# Editing a helical minibinder against an Amycolatopsis DNA ligase

The target is an ATP-dependent DNA ligase from Amycolatopsis, possibly a single domain of the enzyme. Its site combines strands bearing hydrophobic side chains with loops rich in arginine. The binder has 75 residues in three helices.

Target sequence: MKPAFVLHEHWRPRHHFDLRLEEDGVLRSWAVPRGLPPDATGNRLAVAVPDHAMDHLAYEDDTKKVADTGWWEEHDRTEKRILFTLHGRTESVRYALIRTDRDWLLHRTREQPPAQAARS

Starting binder: MDEEELERVYRKIDRLFRDFSESWREGMEATRKAEDPDSPELQRSWDFLFRQLDRAEEELAKIDPELIEALAREY

A model of the two together, with the target as the first chain:
């Protein structure tokens, strides 16, 4: 079974994003206020927030929409980092979550896994 | 990269984002409790917080991405 992910886009209280990764029957969640990093220099602060129940995966309302969704794949993990790929609607992109003392950093890696065959 | 250099990069990143996560969580809690979440006072608090974030992320973008990659691979 492939664990799910969702990137939620919110417009309240201000425009921001939340990344949620299915693990152990819950959605491990981070706010990523400026959204996923667009490249290897565009690193983002991520804020760990409480886990959400799995029924939140597809949740939408007037101020919250699913910006991307699919499954995620862990490649490596230590106490201070999680290396993973998000397999979204149109692309697969590898990231790292790197924990600092009080925060997380979300980084898009320069090296990307070989693309899965394009679905056309 | 040796462990001492990785630790220096880690601490530099940590200093850039000092206190933001707690401020974010406090802001979300304050908004949830507010009678008017669109009040000018609350919106000014959010404006301030996002300016701090944008400044920090702008500085973070100046760090050589290879050093960030080393943290992602080795730390």
């Amino acid at each position: 079974m492939k664990p799910a992910f969702v990137l939620h886009e919110h417009w309240r209280p201000r425009h921001h994003f939340d990344l949620r990764l299915e693990e152990d029957g819950v959605l491990r969640s981070w706010a990523v206020p400026r959204g996923l990093p667009p490249d290897a220099t565009g690193n983002r602060l991520a804020v760990a927030v409480p886990d959400h129940a799995m029924d939140h995966l597809a949740y939408e309302d007037d101020t919250k929409k699913v910006a991307d969704t699919g499954w995620w794949e862990e490649h490596d993990r230590t106490e201070k980092r999680i290396l993973f790929t998000l397999h979204g609607r149109t692309e697969s992109v590898r990231y790292a979550l790197i924990r600092t003392d009080r925060d997380w950093l979300l980084h898009r890696t320069r090296e990307q896994p070989p693309a899965q065959a394009a679905r056309s | 990269m040796d462990e001492e250099e990785l630790e220096r990069v880690y601490r530099k990143i940590d200093r850039l984002f000092r206190d933001f996560s707690e401020s974010w969580r406090e802001g979300m809690e304050a908004t949830r409790k507010a009678e008017d979440p669109d009040s000018p006072e609350l919106q000014r608090s959010w404006d301030f917080l996002f300016r701090q974030l944008d400044r920090a992320e702008e500085e973070l973008a100046k760090i050589d991405p290879e050093l960030i990659e080393a943290l992602a691979r080795e730390y």

All structures here are computed models, and all outcomes are predictions drawn from them, not measurements. Each step is compared with the reference, the best design so far. Edited positions always belong to the binder.

## Helix 3 and the middle of helix 1

Step 1 is I68T + A72I, written hereafter with arrows: I68->T + A72->I. In helix 3, I68 rests against target L105 and H107, and the backbone of A72 hydrogen-bonds to target R81. Predicted affinity falls. I72 reaches target A96, I98 and H107, but T68 loses L105. The smaller, more polar threonine may cost more than the new contacts repay.

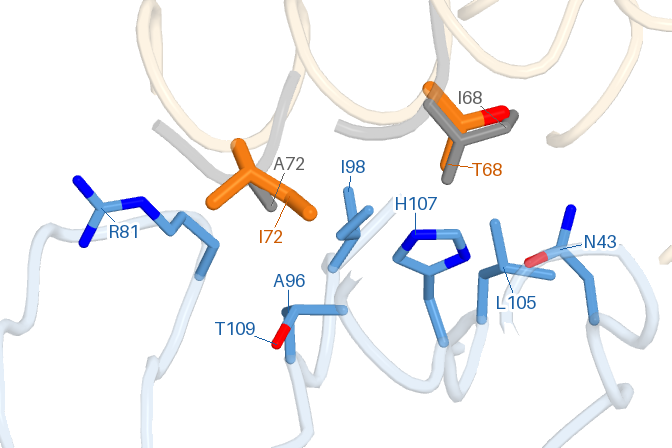
A72->I and I68->T near target I98, L105 and H107, with old side chains gray, new ones orange and target residues blue. Here and below, any dashes link polar atoms that lie close in one sampled model; a bond that most other predictions lack is treated as absent in the text.

Step 2 makes W24->E + Q43->E. W24, in helix 1, lies against target H16, A31, P33 and V47, while Q43, in helix 2, grazes target P13 and R14. Predicted affinity falls sharply. E24 retains only V47, and E43 has no steady partner. Replacing a broad ring with a charge on a largely nonpolar patch is the likely cause, though the edits are not separated.

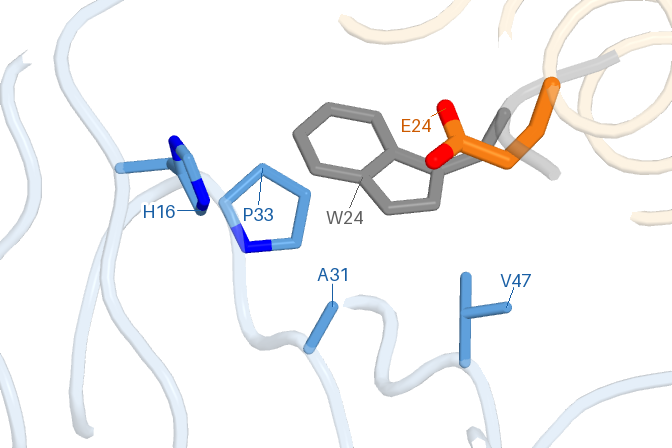
W24->E with target H16, A31, P33 and V47.

Step 3, P65->V + A72->W, changes a helix 3 proline that touches target A40 and T41, and the alanine bonded to target R81. Predicted affinity is about unchanged, so the starting design remains the reference. V65 adds target R110, and W72 spreads over target L83, A96, I98 and T109. There is apparently room for bulk here, but no clear reward.

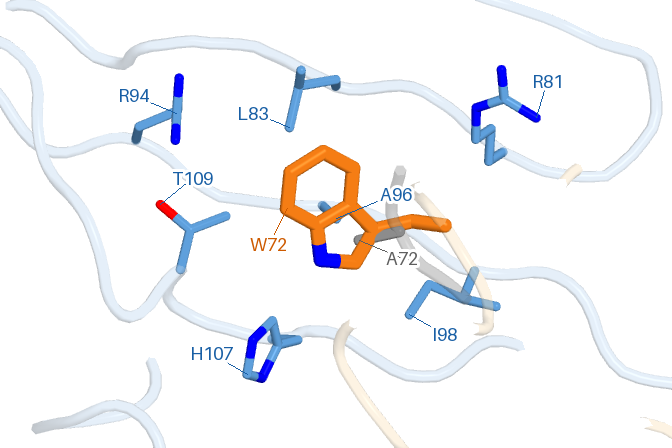
A72->W with target L83, A96, I98 and T109.

In step 4, S21->G + E66->R alters a serine that touches target V47 and hydrogen-bonds to target D103, and a glutamate salt-bridged to target R110. The pair is predicted to be tolerated, without gain. Both new residues merely brush those partners, which suggests that neither polar link is essential.

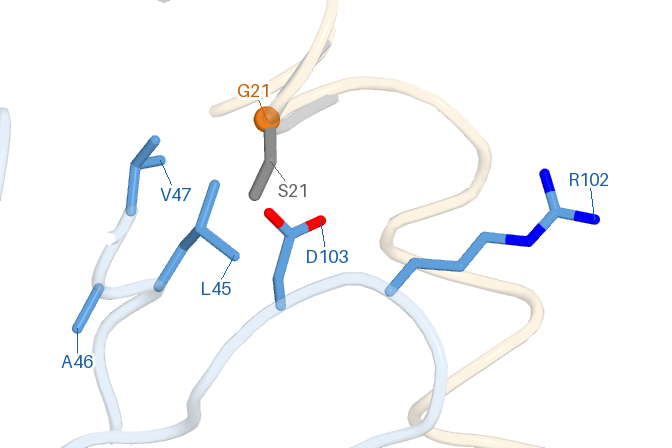
S21->G with target V47 and D103.

## The start of helix 1

Step 5 combines D14->A + S21->G. D14 hydrogen-bonds to target T100 and D101 but sits near the like charges of target D101 and D103; S21 meets target V47 and D103. The predicted effect is neutral. Both small replacements make little contact, while binder R25 gains target V47 and a salt bridge to D103. Relief of repulsion may offset the lost hydrogen bonds.

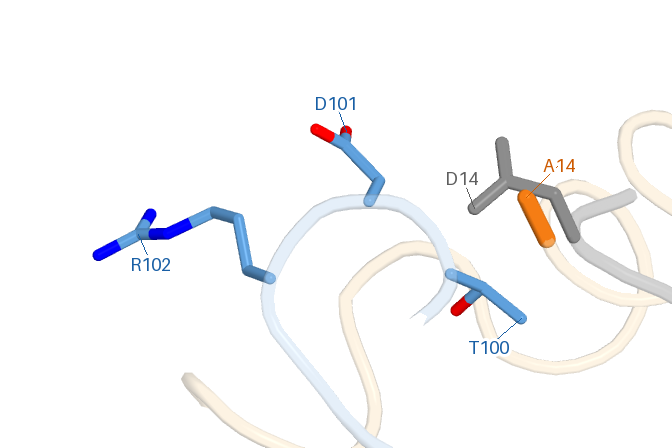
D14->A beside target T100, D101 and R102.

Step 6 is Y10->W + I68->Q. Y10 lies on target T100 and hydrogen-bonds to target D101, and I68 covers target L105 and H107. This design is predicted to bind more weakly. W10 touches target R99 and T100 without the hydrogen bond, and Q68 trades its packing for a bond to target N43. Either loss could be responsible.

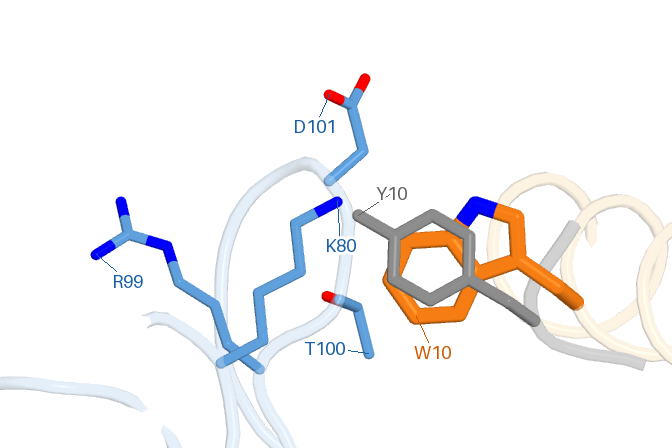
Y10->W with target R99, T100 and D101.

## The edges of the site

Step 7 makes D38->G + P65->Y. D38, in a binder loop, forms a salt bridge with target R12, and P65 touches target A40 and T41. Predicted affinity holds level. G38 loses the bridge, whereas Y65 hydrogen-bonds to the target backbone at A40, R108 and R110. The changes may cancel, or both may matter little.

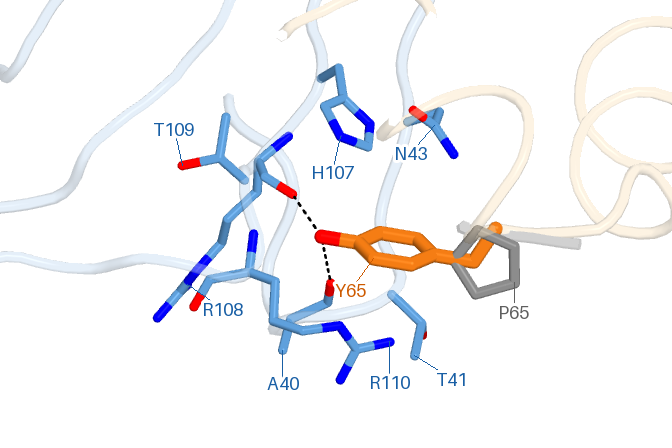
P65->Y with target A40, T41, R108 and R110.

Step 8, D38->E + Q43->R, changes the same bridging aspartate and the glutamine that skims target P13 and R14. Both edits together are predicted to be tolerated, and the reference stays. E38 finds no stable contact, and R43 puts a positive charge near target R14. The R12 bridge therefore seems dispensable.

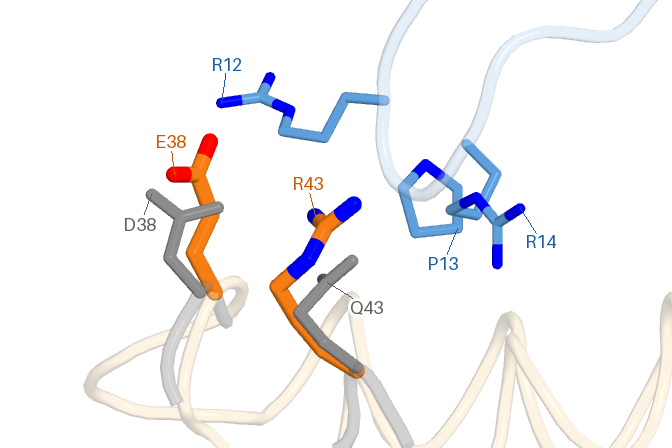
Q43->R and D38->E near target R12, P13 and R14.

## The strands facing helix 3

Step 9 is L60->I + R73->Y. L60, in helix 2, contacts target N43 and L105, and R73 bonds through its backbone to target R81. Predicted affinity rises, and this becomes the reference. I60 keeps the same partners, while Y73 keeps the bond and adds target L83; binder L71 also gains target I98. Exchanging a positive charge for a ring plausibly suits this arginine-flanked surface, but neither edit is isolated.

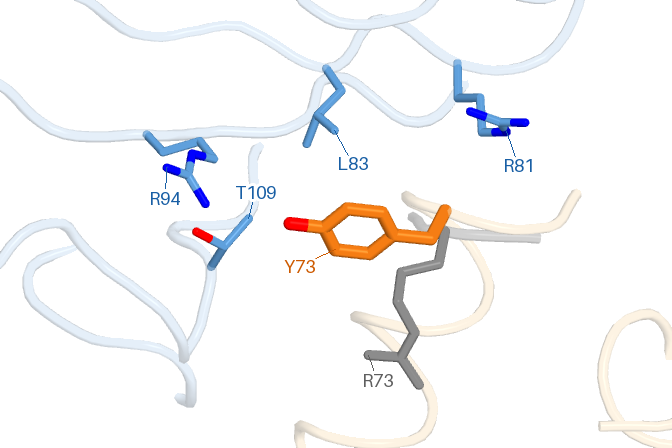
R73->Y with target R81, L83 and R94.

Step 10 tries F20->N + I68->T. In the new reference, F20 in helix 1 leans on target L45, and I68 on target H107. The predicted effect is negative. N20 hardly reaches L45, although T68 still touches H107. Both edits reduce hydrophobic surface, which probably explains the decline.

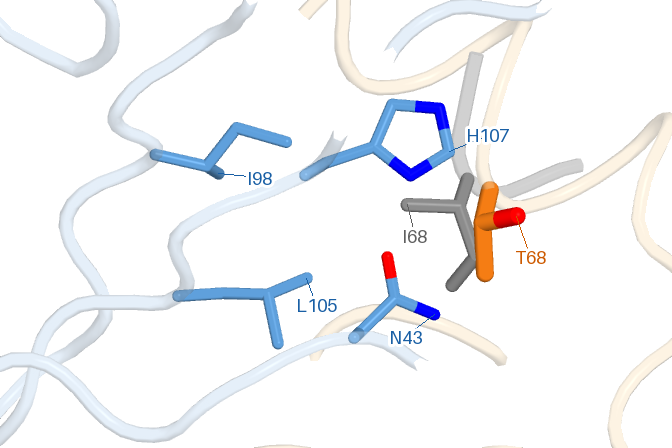
I68->T with target I98, L105 and H107.

Step 11 changes the binder's tail with E74->R + Y75->H. E74 only brushes target R81, and Y75 lies against target K80. The design is predicted to bind more tightly and becomes the reference. The R74 backbone bonds to R81, H75 lightly touches target T78 and R81, and helix 1 loses polar links to target D101 and R102. These contacts do not readily explain the gain, particularly with arginine added near basic residues.

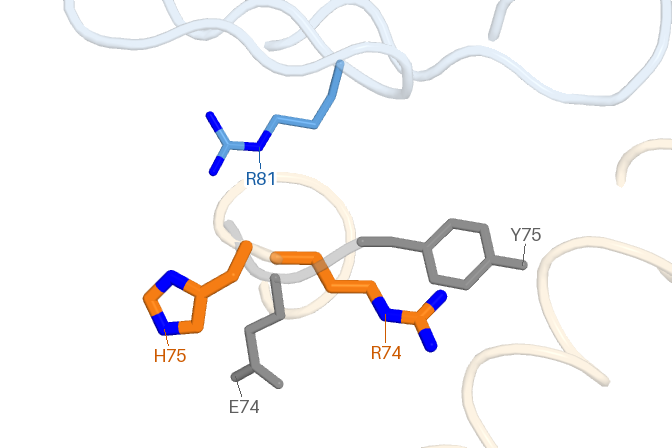
Y75->H and E74->R beside target R81, with the old binder overlaid on the new pose.

## Helix 1 and the target's T100 loop

Step 12 is D14->A + F17->V. D14 bonds to target T100 and D101 despite nearby acidic side chains, and F17 contacts target L45, D103 and L105. Predicted affinity increases, and both edits enter the reference. A14 rests on T100, V17 meets target L45, T100, D103 and W104, and binder Y10 bonds to the target backbone at R99. Smaller, uncharged side chains may let the helix settle against the loop. D14->A brought no gain in step 5, but that was with another partner edit and reference, so the credit stays shared.

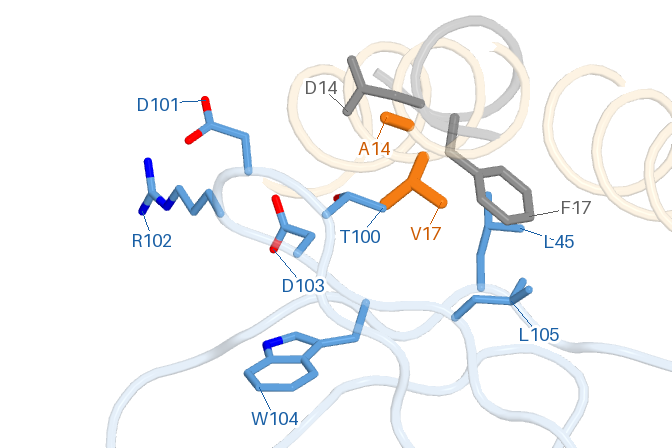
F17->V and D14->A with target L45, T100, D101, D103 and W104.

## Side chains along helices 2 and 3

Step 13 makes D47->A + E69->T. D47 forms a salt bridge with target R14; E69 hydrogen-bonds to target H107 and the backbone of R110 and E111. Predicted affinity barely moves, and the reference stands. A47 and T69 keep only faint contact with R14 and H107, respectively. Perhaps water competes well enough that these polar bonds add little.

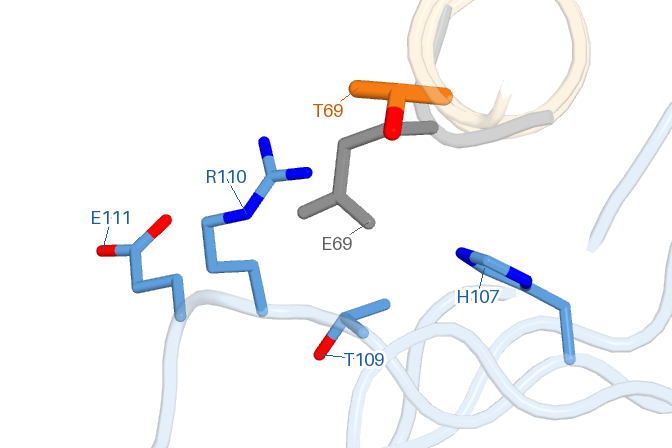
E69->T with target H107, T109, R110 and E111.

Step 14, F50->Y + E57->L, edits helix 2. F50 nestles among target R14, P33 and R34, while E57 touches target R44 and bonds to the backbone of target L45. The predicted effect is neutral. Y50 keeps its neighbors and adds a bond to the backbone of target H15; L57 contacts target R34, R44 and L45 without a hydrogen bond. Preserved packing may be what counts.

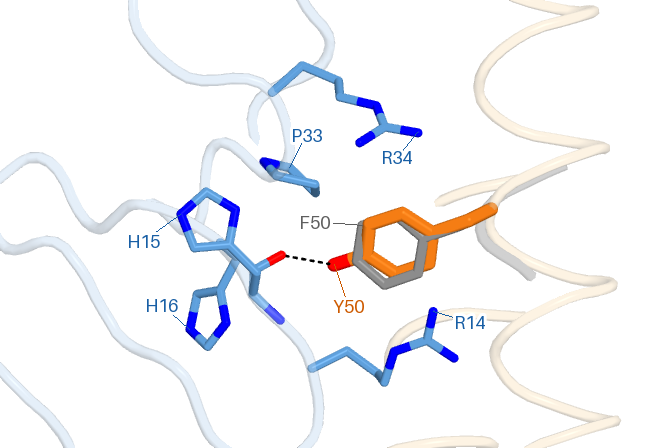
F50->Y with target R14, H15, P33 and R34.

Step 15 is Y10->L + I68->S. Y10 sits on target T100 and bonds to the backbone of target R99, and I68 touches target H107. The pair is predicted to be severely damaging. L10 has no lasting contact, and binder V17 loses target T100 and W104. S68 keeps H107 and bonds to target N43. Helix 1 appears to loosen from the loop, and position 68 again turns polar; both may contribute.

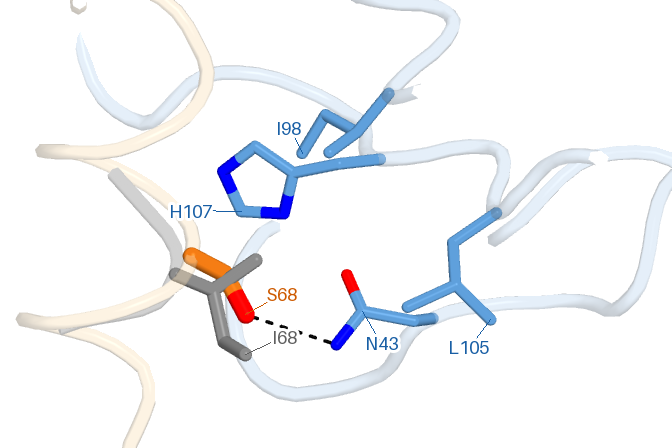
I68->S with target N43, L105 and H107.

Step 16 pairs F50->Y + A61->K, changing the ring among target R14, P33 and R34 and an alanine that just reaches target T41. Predicted affinity stays much the same. Y50 again bonds to the backbone of target H15, and K61 lies against T41. With neither pairing improving, the added hydroxyl seems to offer little.

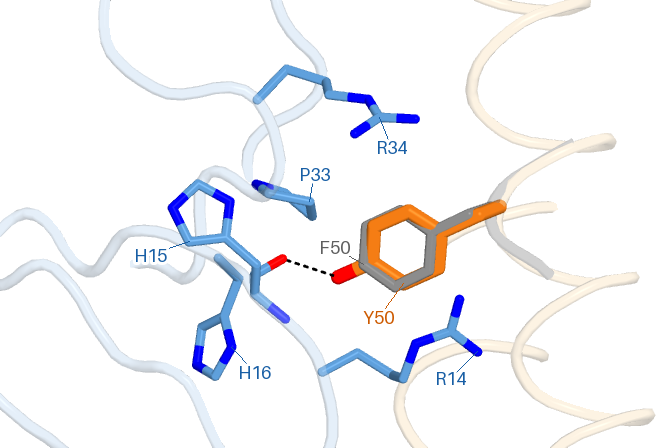
F50->Y beside target R14, H15, P33 and R34.

Step 17 makes L16->M + Y73->I. L16, in helix 1, grazes target L45; Y73 touches target L83 and now hydrogen-bonds to target R94. The edits are predicted to be tolerated but are not carried forward. M16 remains marginal, and I73 shows only a backbone bond to target R81. The ring thus appears unnecessary, so any contribution from this position in step 9 may have come from removing arginine.

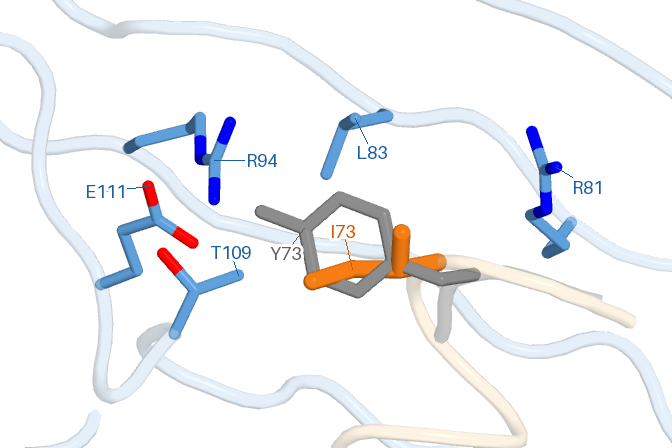
Y73->I with target R81, L83 and R94.

Step 18 is P65->H + L71->E, where P65 touches target T41 and L71 target I98. Predicted affinity decreases. Both new residues keep those partners, but binder I13 loses target L105 and binder I60 loses target N43. A carboxylate against hydrophobic I98 is the likelier problem, since valine and tyrosine at 65 were tolerated, though histidine is not cleared.

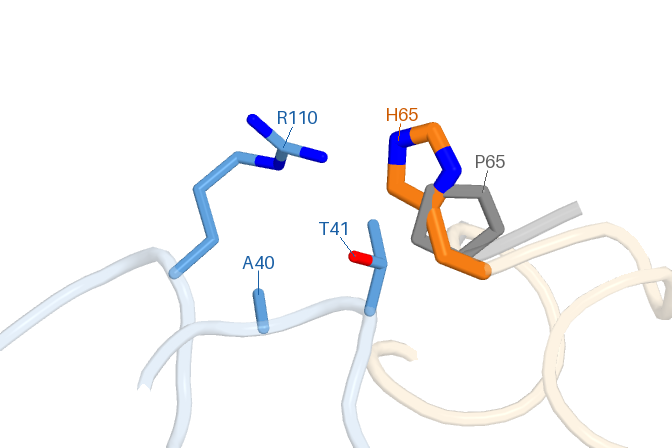
P65->H with target A40, T41 and R110.

## What the target asks of a binder

The best design comes from step 12 and is predicted to bind far more tightly than the start. It carries D14->A, F17->V, L60->I, R73->Y, E74->R and Y75->H.

Final binder: MDEEELERVYRKIARLVRDFSESWREGMEATRKAEDPDSPELQRSWDFLFRQLDRAEEEIAKIDPELIEALAYRH

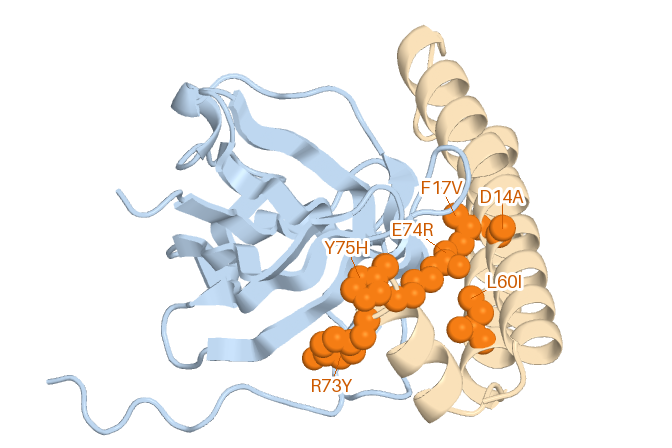
The final complex, with the target pale blue, the binder pale orange and side chains that differ from the start as orange spheres.

The predictions favor a hydrophobic binding face, although paired edits make each assignment an inference. They favor a large ring at binder 24 against target H16, A31, P33 and V47, and nonpolar side chains at 20, 68 and 71 against target L45, H107 and I98, respectively. At the target's T100 loop they favor tyrosine at binder 10, with small nonpolar residues at 14 and 17. Phenylalanine or tyrosine serves at 50, and tyrosine or isoleucine at 73. Isoleucine at 60 and the arginine-histidine tail are worth keeping, though their roles are unclear.

The salt bridges from binder 38, 47 and 66 look optional, and extra contacts from 65 or 72 bring no predicted gain. The changes to avoid are a charge at 24 or 71, a polar side chain at 20 or 68, and loss of the tyrosine at 10: every design containing one of these is predicted to bind more weakly than its reference.